# Shaping a minibinder to a radical SAM protein

The surface we are covering belongs to a Radical SAM core domain-containing protein from Pseudomonadota. It consists of largely hydrophobic strands, bordered by loops and a helical flank that bear charged and aromatic side chains. Our binder has three helices and 66 residues.

Target: MSDSSDRHVPRKGRGATSNLQGRFERDERTRVDDGWQPLVGQQDPDAPPRLQTTVSIERARSILSRNQSPDIPFGVSLNPYRGCEHGCIYCFARPTHAYLELSPGLDFETRLFAKTNAAELLRETLAKPGYRCEPIALGVNTDAYQPIERELCVTRDVLQVLHDCDHPVGLITKSTLIERDIDLLAPMAAKHLAVAAVTVTTLDAGLARKLEPRAATPSRRLRTIRTLAEAGIPVGVSVAPVIPFITDDHMEQILEAAREAGAMFASYIVLRLPHELDAVFQDWLAAHFPDRAQRVMNRIRDLHGGQDYNPDFGNRMRGTGIWADLLRQRFYKAADRLGFSYHRYDKLRLDTAQFKPPARSVKARPVDARQGNLF

Starting binder: SSEERMDRYVYRLEELMEEGASQEELSKFLREMFREFRDSPLYPALKQILFFIILFNYPYFSSFFN

Predicted structure:
């Protein structure tokens, strides 16, 4: 019968997600028992029960995301998963779960979807005669190296395709698991086919645990920067998010530590909070920083509602105003002092000319695919 | 020179992001930029710069792909 072969994951943007109406929560889930906790040893018998993480299998219809306007040939991304186990309270991607009729709060970090056919779809896409090779941003709406990737290897399988086709890729992660794939990334980097960035929110481990409880510790992220750099992979640091009155005075020390570890380029991202998460973030602040909660929220709202700001809180634009201007100047001054590339990224390159289309399964025409990449 | 002109466009894009420009304003500017350089020998370099800007500032661009 065809019901089990075609319908156990939602279809991207195409309608029939009938397998979403309560069925995924009970039927076909790979239970991932937060394996990171059991590896530590005994559980406290009096502790409250841990929340279950469910992973549903998704057979996507397409895998590369592009700008929807045909007049803007701007950026290509691939997201191996929907949702993110890192549990980052601040994550700008949480509203994307609303497209699946799920909550951007707890569901985003406990109700995951794995695009297990991602490498197959990528191979088919790269083999098309009209495909034009452009660098792919891998894992930008989800961390491609979140804990479930250790078992499911969706990201690894995608990287294998890119490696075999000499296809350029850029990655950003807060996970140490990216080190598993250095065997693919280092040879790619030697051909100008791979760059990586590691996100660091703060060097304070206690604060990091509050903000991103399942992400790697700050010190482990710095070691990951060093490991990637020593393998010859161009690596940068993303200071993100910068949260007023919580992390905003941590930026320079993060940049210093990352440069010492071998990071070559840097960026920063000011927290922008989607309206859907406003109450969730306020509750988190009240629980963890009651003496600062109102000041933090007032500043975030000012960034969204500055003199030139559109009142649409879902806009995701960088903040304006004196605080934002001073933060920007602090970043430029520190990055210049430390020798980071942060403007234009002049010392980075991803080569699109080495791309070798994969063979098509039945009607493969690799020569035609290469003709589509002329620049 | 064409390189100086490209630099001014890239700098202006970064300013628009820092000023909190709307998605519509960014889209209009990007269309102008691509039109200006589509036939330029600098077009590959421009696309390269834009890729890294997207990658390291992706939260500001995520709505372009939804």

Every structure I describe, and every effect on binding, is computed rather than measured. Each trial modifies the parent sequence, meaning the best design so far. Replaced residues are always the binder's, and the partners they touch are the target's.

## The strands and their borders

We begin with D7->Q/R31->K/L55->A/F64->A. D7 forms a salt bridge with R344, R31 rests on D71 and I72, L55 on A137 and G170, and F64 on N67. The variant looks like a far worse predicted binder than the parent sequence. No reliable placement emerges. Shrinking two hydrophobic side chains may leave gaps, but we cannot single out a cause.

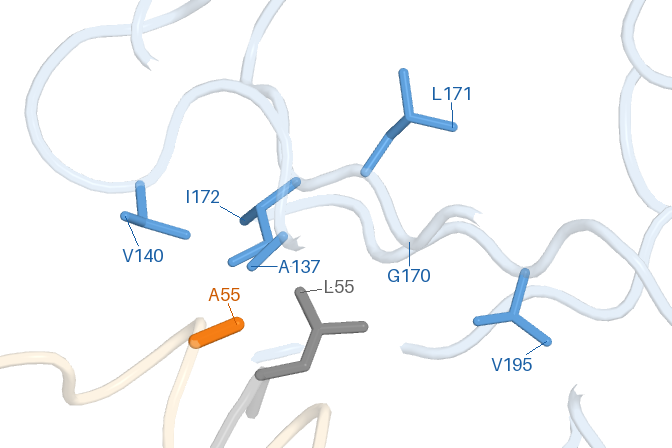
L55->A near the target's A137, G170 and L171, with the old side chain gray, the new one orange and target residues blue. In every panel, a dashed line is a polar contact in that particular model; the discussion ignores those that don't recur across predictions.

In E14->D/E18->K/Y58->N/S63->D, E14 starts out hydrogen-bonded to H343, E18 paired with R328, Y58 against F92 and V140, and S63 without a steady partner. I'd call this a loser for predicted binding. The binder shifts. D14 keeps H343 and N58 keeps V140, but K18 cannot form the salt bridge with R328. Putting a positive charge beside an arginine is a plausible cost.

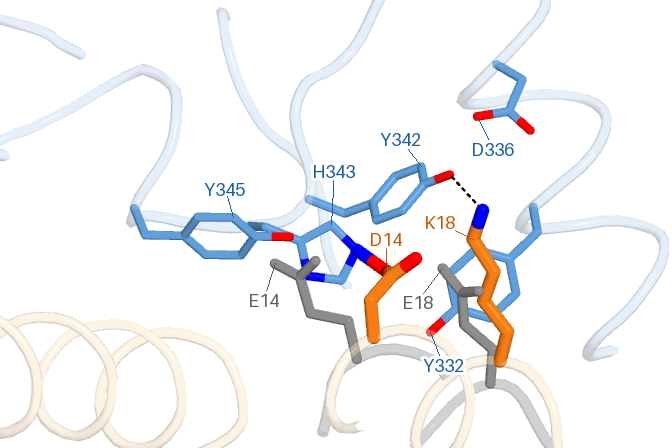
E18->K and E14->D with the target's Y332, Y342 and H343.

Next is E14->F/M17->E/F52->M/L55->I. E14 holds H343, M17 has no lasting contact, F52 nestles among V195, Y345, L348, R349 and L350, and L55 lies on the strands. Here's the takeaway: predicted binding deteriorates sharply. The model finds no convincing arrangement. All of these replacements remain suspects, though the hydrophobic swaps suggest that shape matters as well as greasiness.

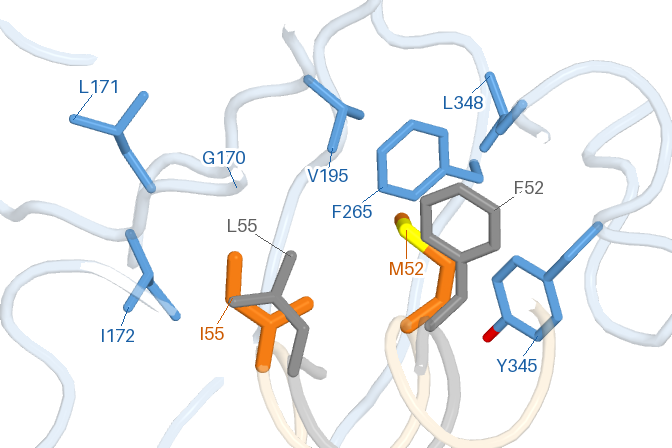
F52->M and L55->I by the target's G170, V195, Y345 and L348.

## The loops around the central patch

Consider S27->L/Y60->T. S27 grazes I72, while Y60 lies against I269 and R272 and hydrogen-bonds to the backbone of V270. Given these replacements, the variant is expected to roughly equal the parent sequence in binding. L27 settles onto I72 and T60 moves to M317, perhaps offsetting the lost tyrosine contacts. We keep the parent sequence.

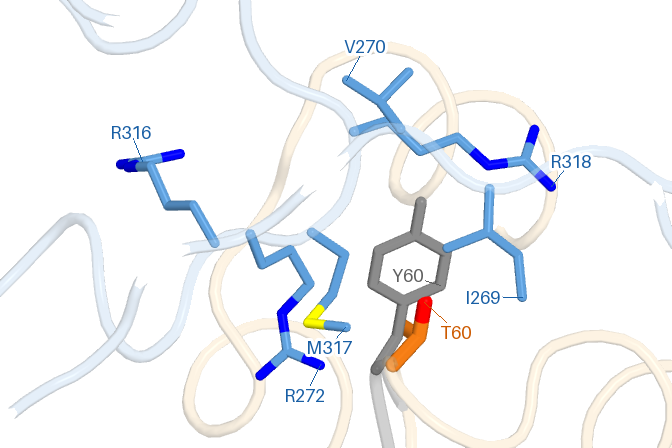
Y60->T beside the target's I269, R272 and M317.

Now take E19->Q/F34->L/R38->K/F51->M. E19 and R38 only skim the target. F34 covers I72, P73 and F74, and F51 touches P135, I136, A137, G170 and L350. This looks like a much weaker binder in the prediction, with no dependable pose. Removing two well-packed rings is my leading explanation, although neither is tested alone.

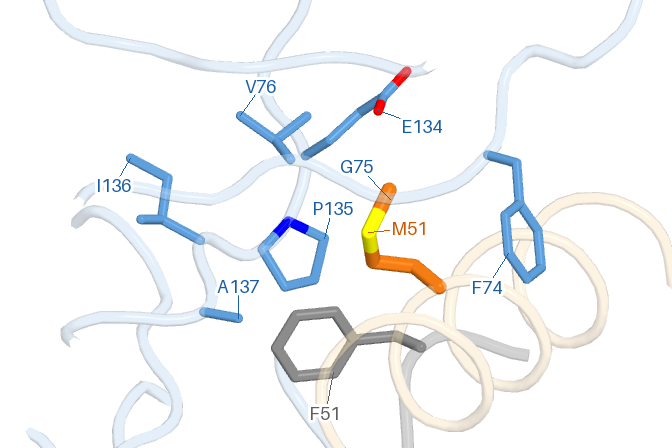
F51->M near the target's P135, I136 and A137.

With S22->I/R38->K, we change two loop residues that brush M317 and D71, respectively. I'd call the pair a predicted loss for binding. Neither newcomer finds a steady partner, and the binder's D7 loses its salt bridge to R344. The local contacts do little to explain this result.

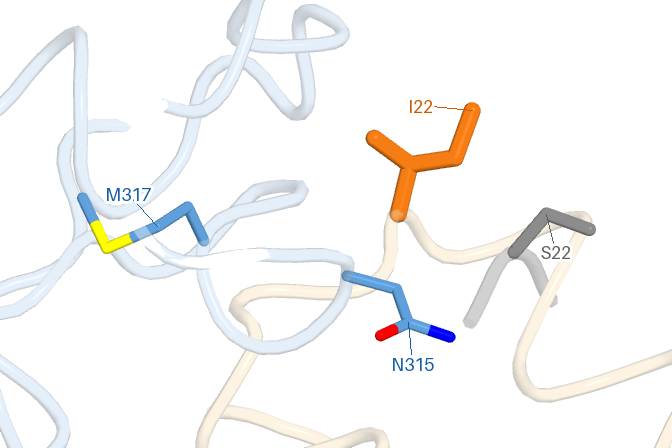
S22->I with the target's N315 and M317.

## The helical flank and the F74 loop

We turn to E19->H/I54->Y. E19 hardly reaches R318 and T320, and I54 touches only F74. The takeaway here is that predicted binding improves. H19 lies against G321 and A324, hydrogen-bonding to D325 and the G321 backbone. Y54 keeps F74, adds G75, S77 and A137, and hydrogen-bonds to S77. Both rings combine packing with polar contacts, which probably helps, though we cannot divide the credit. This becomes the parent sequence.

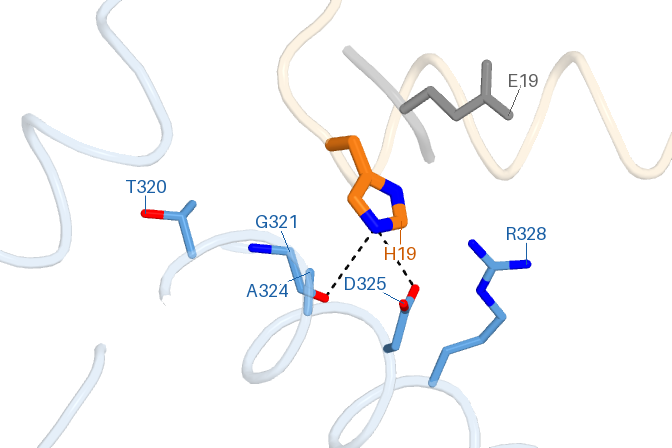
E19->H facing the target's G321, A324 and D325.

## The two ends of the third helix

In Q48->I/S62->Y, the original glutamine hydrogen-bonds to the backbone of L350, and the serine touches F92. Given this pair, the variant is expected to fall far short of the parent sequence in binding. It docks differently, with I48 on Y99 and Y62 against I72, F313 and M317. Isoleucine's side chain cannot make that hydrogen bond, and tyrosine may be too bulky for the original fit.

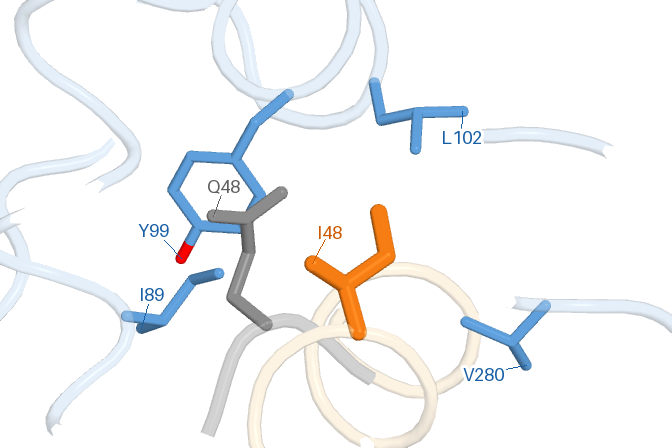
Q48->I with the target's I89, Y99 and L102.

Then comes E25->Q/I49->T/L50->M/F64->L. E25 has no regular partner, I49 leans on R344, L50 on F74, and F64 on N67. The variant looks like a better predicted binder than the parent sequence. T49 still packs against R344 and now hydrogen-bonds to its backbone. M50 retains F74, L64 makes a backbone hydrogen bond to N67, and Q25 just reaches D308 and Y309. The threonine hydroxyl may contribute, as may removing a negative charge near D308. All four replacements carry forward into the parent sequence.

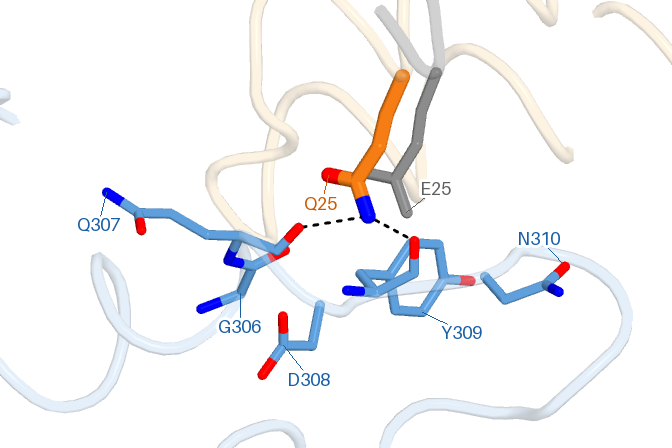
E25->Q near the target's D308 and Y309.

## Around H343 and Y332

Our next trial is E14->L/Q25->E/L30->I/N57->H. E14 hydrogen-bonds to Y332 and H343, and L30 sits on F74. Q25 and N57 make only glancing contacts, near Y309 and Y345 respectively. I'd call this neutral for predicted binding. L14 packs against H343, I30 keeps F74, H57 hydrogen-bonds to Y345, and E25 has no stable contact. Gains and losses may cancel, and the parent sequence stays.

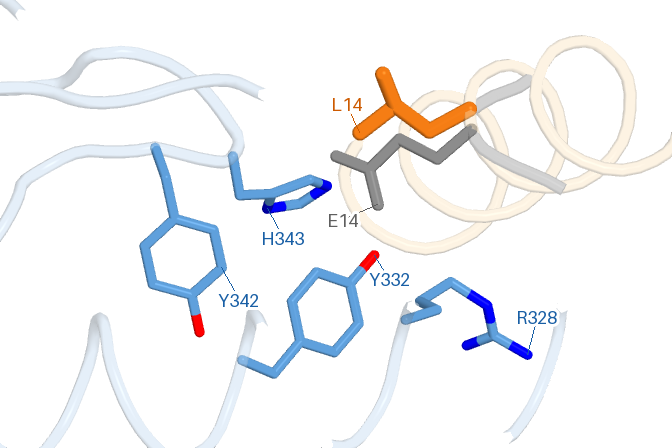
E14->L beside the target's Y332 and H343.

For Y11->D/S62->K, Y11 begins against Y332 and H343, while S62 now lacks a steady partner. The upshot is that predicted binding deteriorates. D11 hydrogen-bonds to H343 but gives up Y332, and K62 reaches F92 and N141. The binder's E3 and E15 also lose their links to R344 and Y309. The new charges may be poorly accommodated despite their contacts.

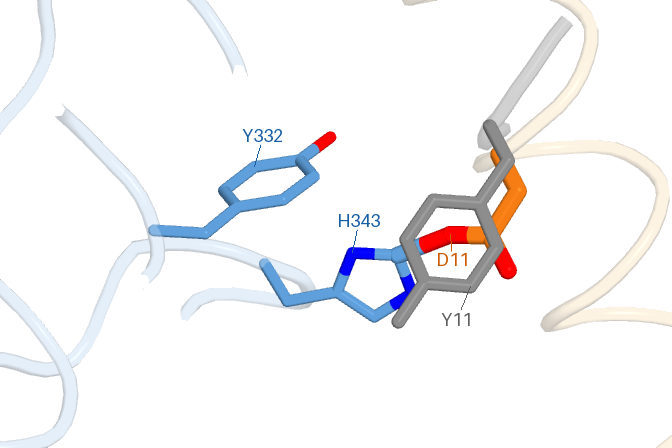
Y11->D with the target's Y332 and H343.

## The F265 pocket and the R328 flank

Take Y11->S/F29->L/F56->L/L64->Q. Y11 rests on Y332 and H343, F29 has no persistent contact, F56 sits among A197, F265, Y345 and L348, and L64 bonds through its backbone to N67. Given these changes, binding is expected to match the parent sequence, which we retain. S11 scarcely meets H343, so the ring at 11 seems dispensable here. L56 still packs on F265 and Y345, plausibly preserving enough hydrophobic contact, while Q64 moves to T96 and H275.

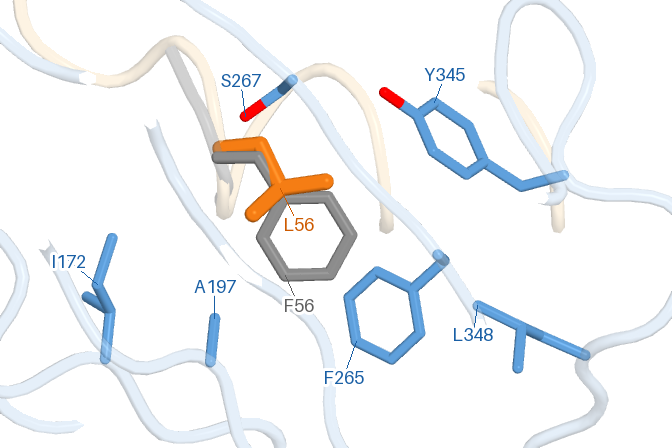
F56->L among the target's F265, S267 and Y345.

In L16->D/E18->K, L16 starts against Y309, and E18 has its salt bridge to R328 and a hydrogen bond to Y268. This variant looks like a poorer predicted binder than the parent sequence. D16 leaves Y309, and K18 keeps Y268 but loses R328. Both trials with lysine at 18 fare worse, consistent with a preference for an acid, though neither isolates it.

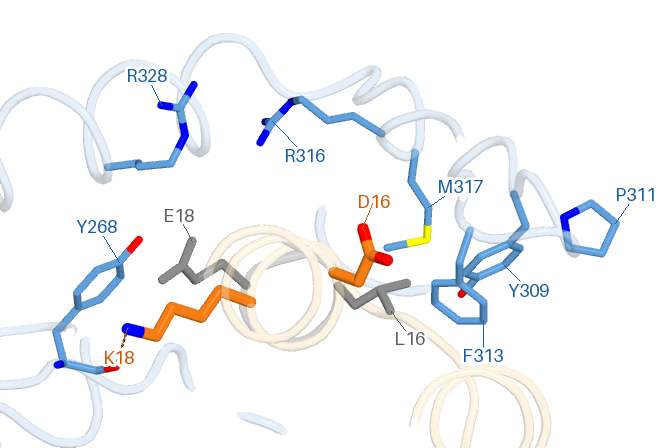
E18->K and L16->D near the target's Y268, Y309 and R328.

Now consider M6->L/F34->Q/F56->N/Y60->F. M6 touches R344, F34 covers P73 and F74, F56 occupies its pocket, and Y60 hydrogen-bonds to the V270 backbone. I'd call this a setback for predicted binding. L6 keeps R344, but Q34 loses F74, N56 touches only S267, and F60 lacks the hydrogen bond. Since leucine at 56 and threonine at 60 appear in neutral variants, I suspect the polar amides facing hydrophobic surfaces.

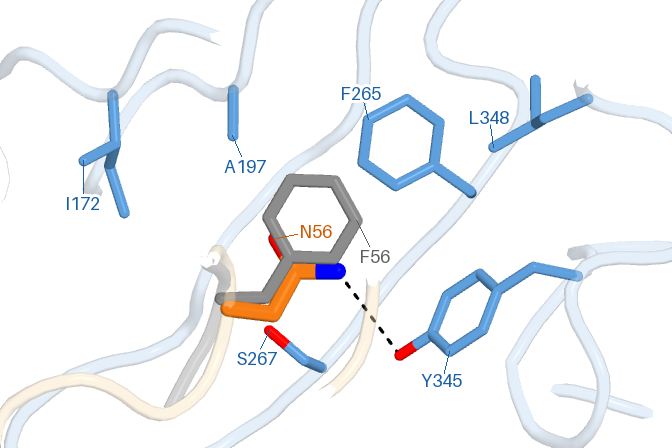
F56->N by the target's A197, F265 and S267.

## What this surface asks of a binder

The best design carries E19->H/E25->Q/I49->T/L50->M/I54->Y/F64->L. It is predicted to bind far better than the start, with a confidently modelled interface.

Best binder: SSEERMDRYVYRLEELMEHGASQEQLSKFLREMFREFRDSPLYPALKQTMFFIYLFNYPYFSSLFN

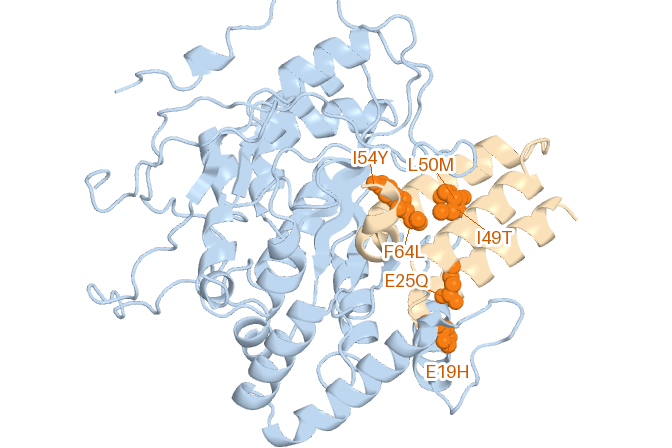
The whole final complex, with the target pale blue, the binder pale orange and side chains that differ from the start as orange spheres.

The predictions favor a hydrophobic third helix, with the binder's F51, F52 and L55 on the strands and phenylalanine or perhaps leucine at 56. Around the target's F74, they favor F34 and a tyrosine at 54 that also reaches S77.

At the margins, the favored binder side chains have specific polar partners: E18 with R328, H19 with D325, and Q48 and T49 with the backbones of L350 and R344. Binder positions 11, 14 and 60 tolerate some substitutions.

Most of these preferences are inferred from grouped replacements. With that caution, the predictions argue against reshaping the binder's 51, 52 or 55, polar amides at 34 or 56, lysine at 18, and long or bulky side chains at 62.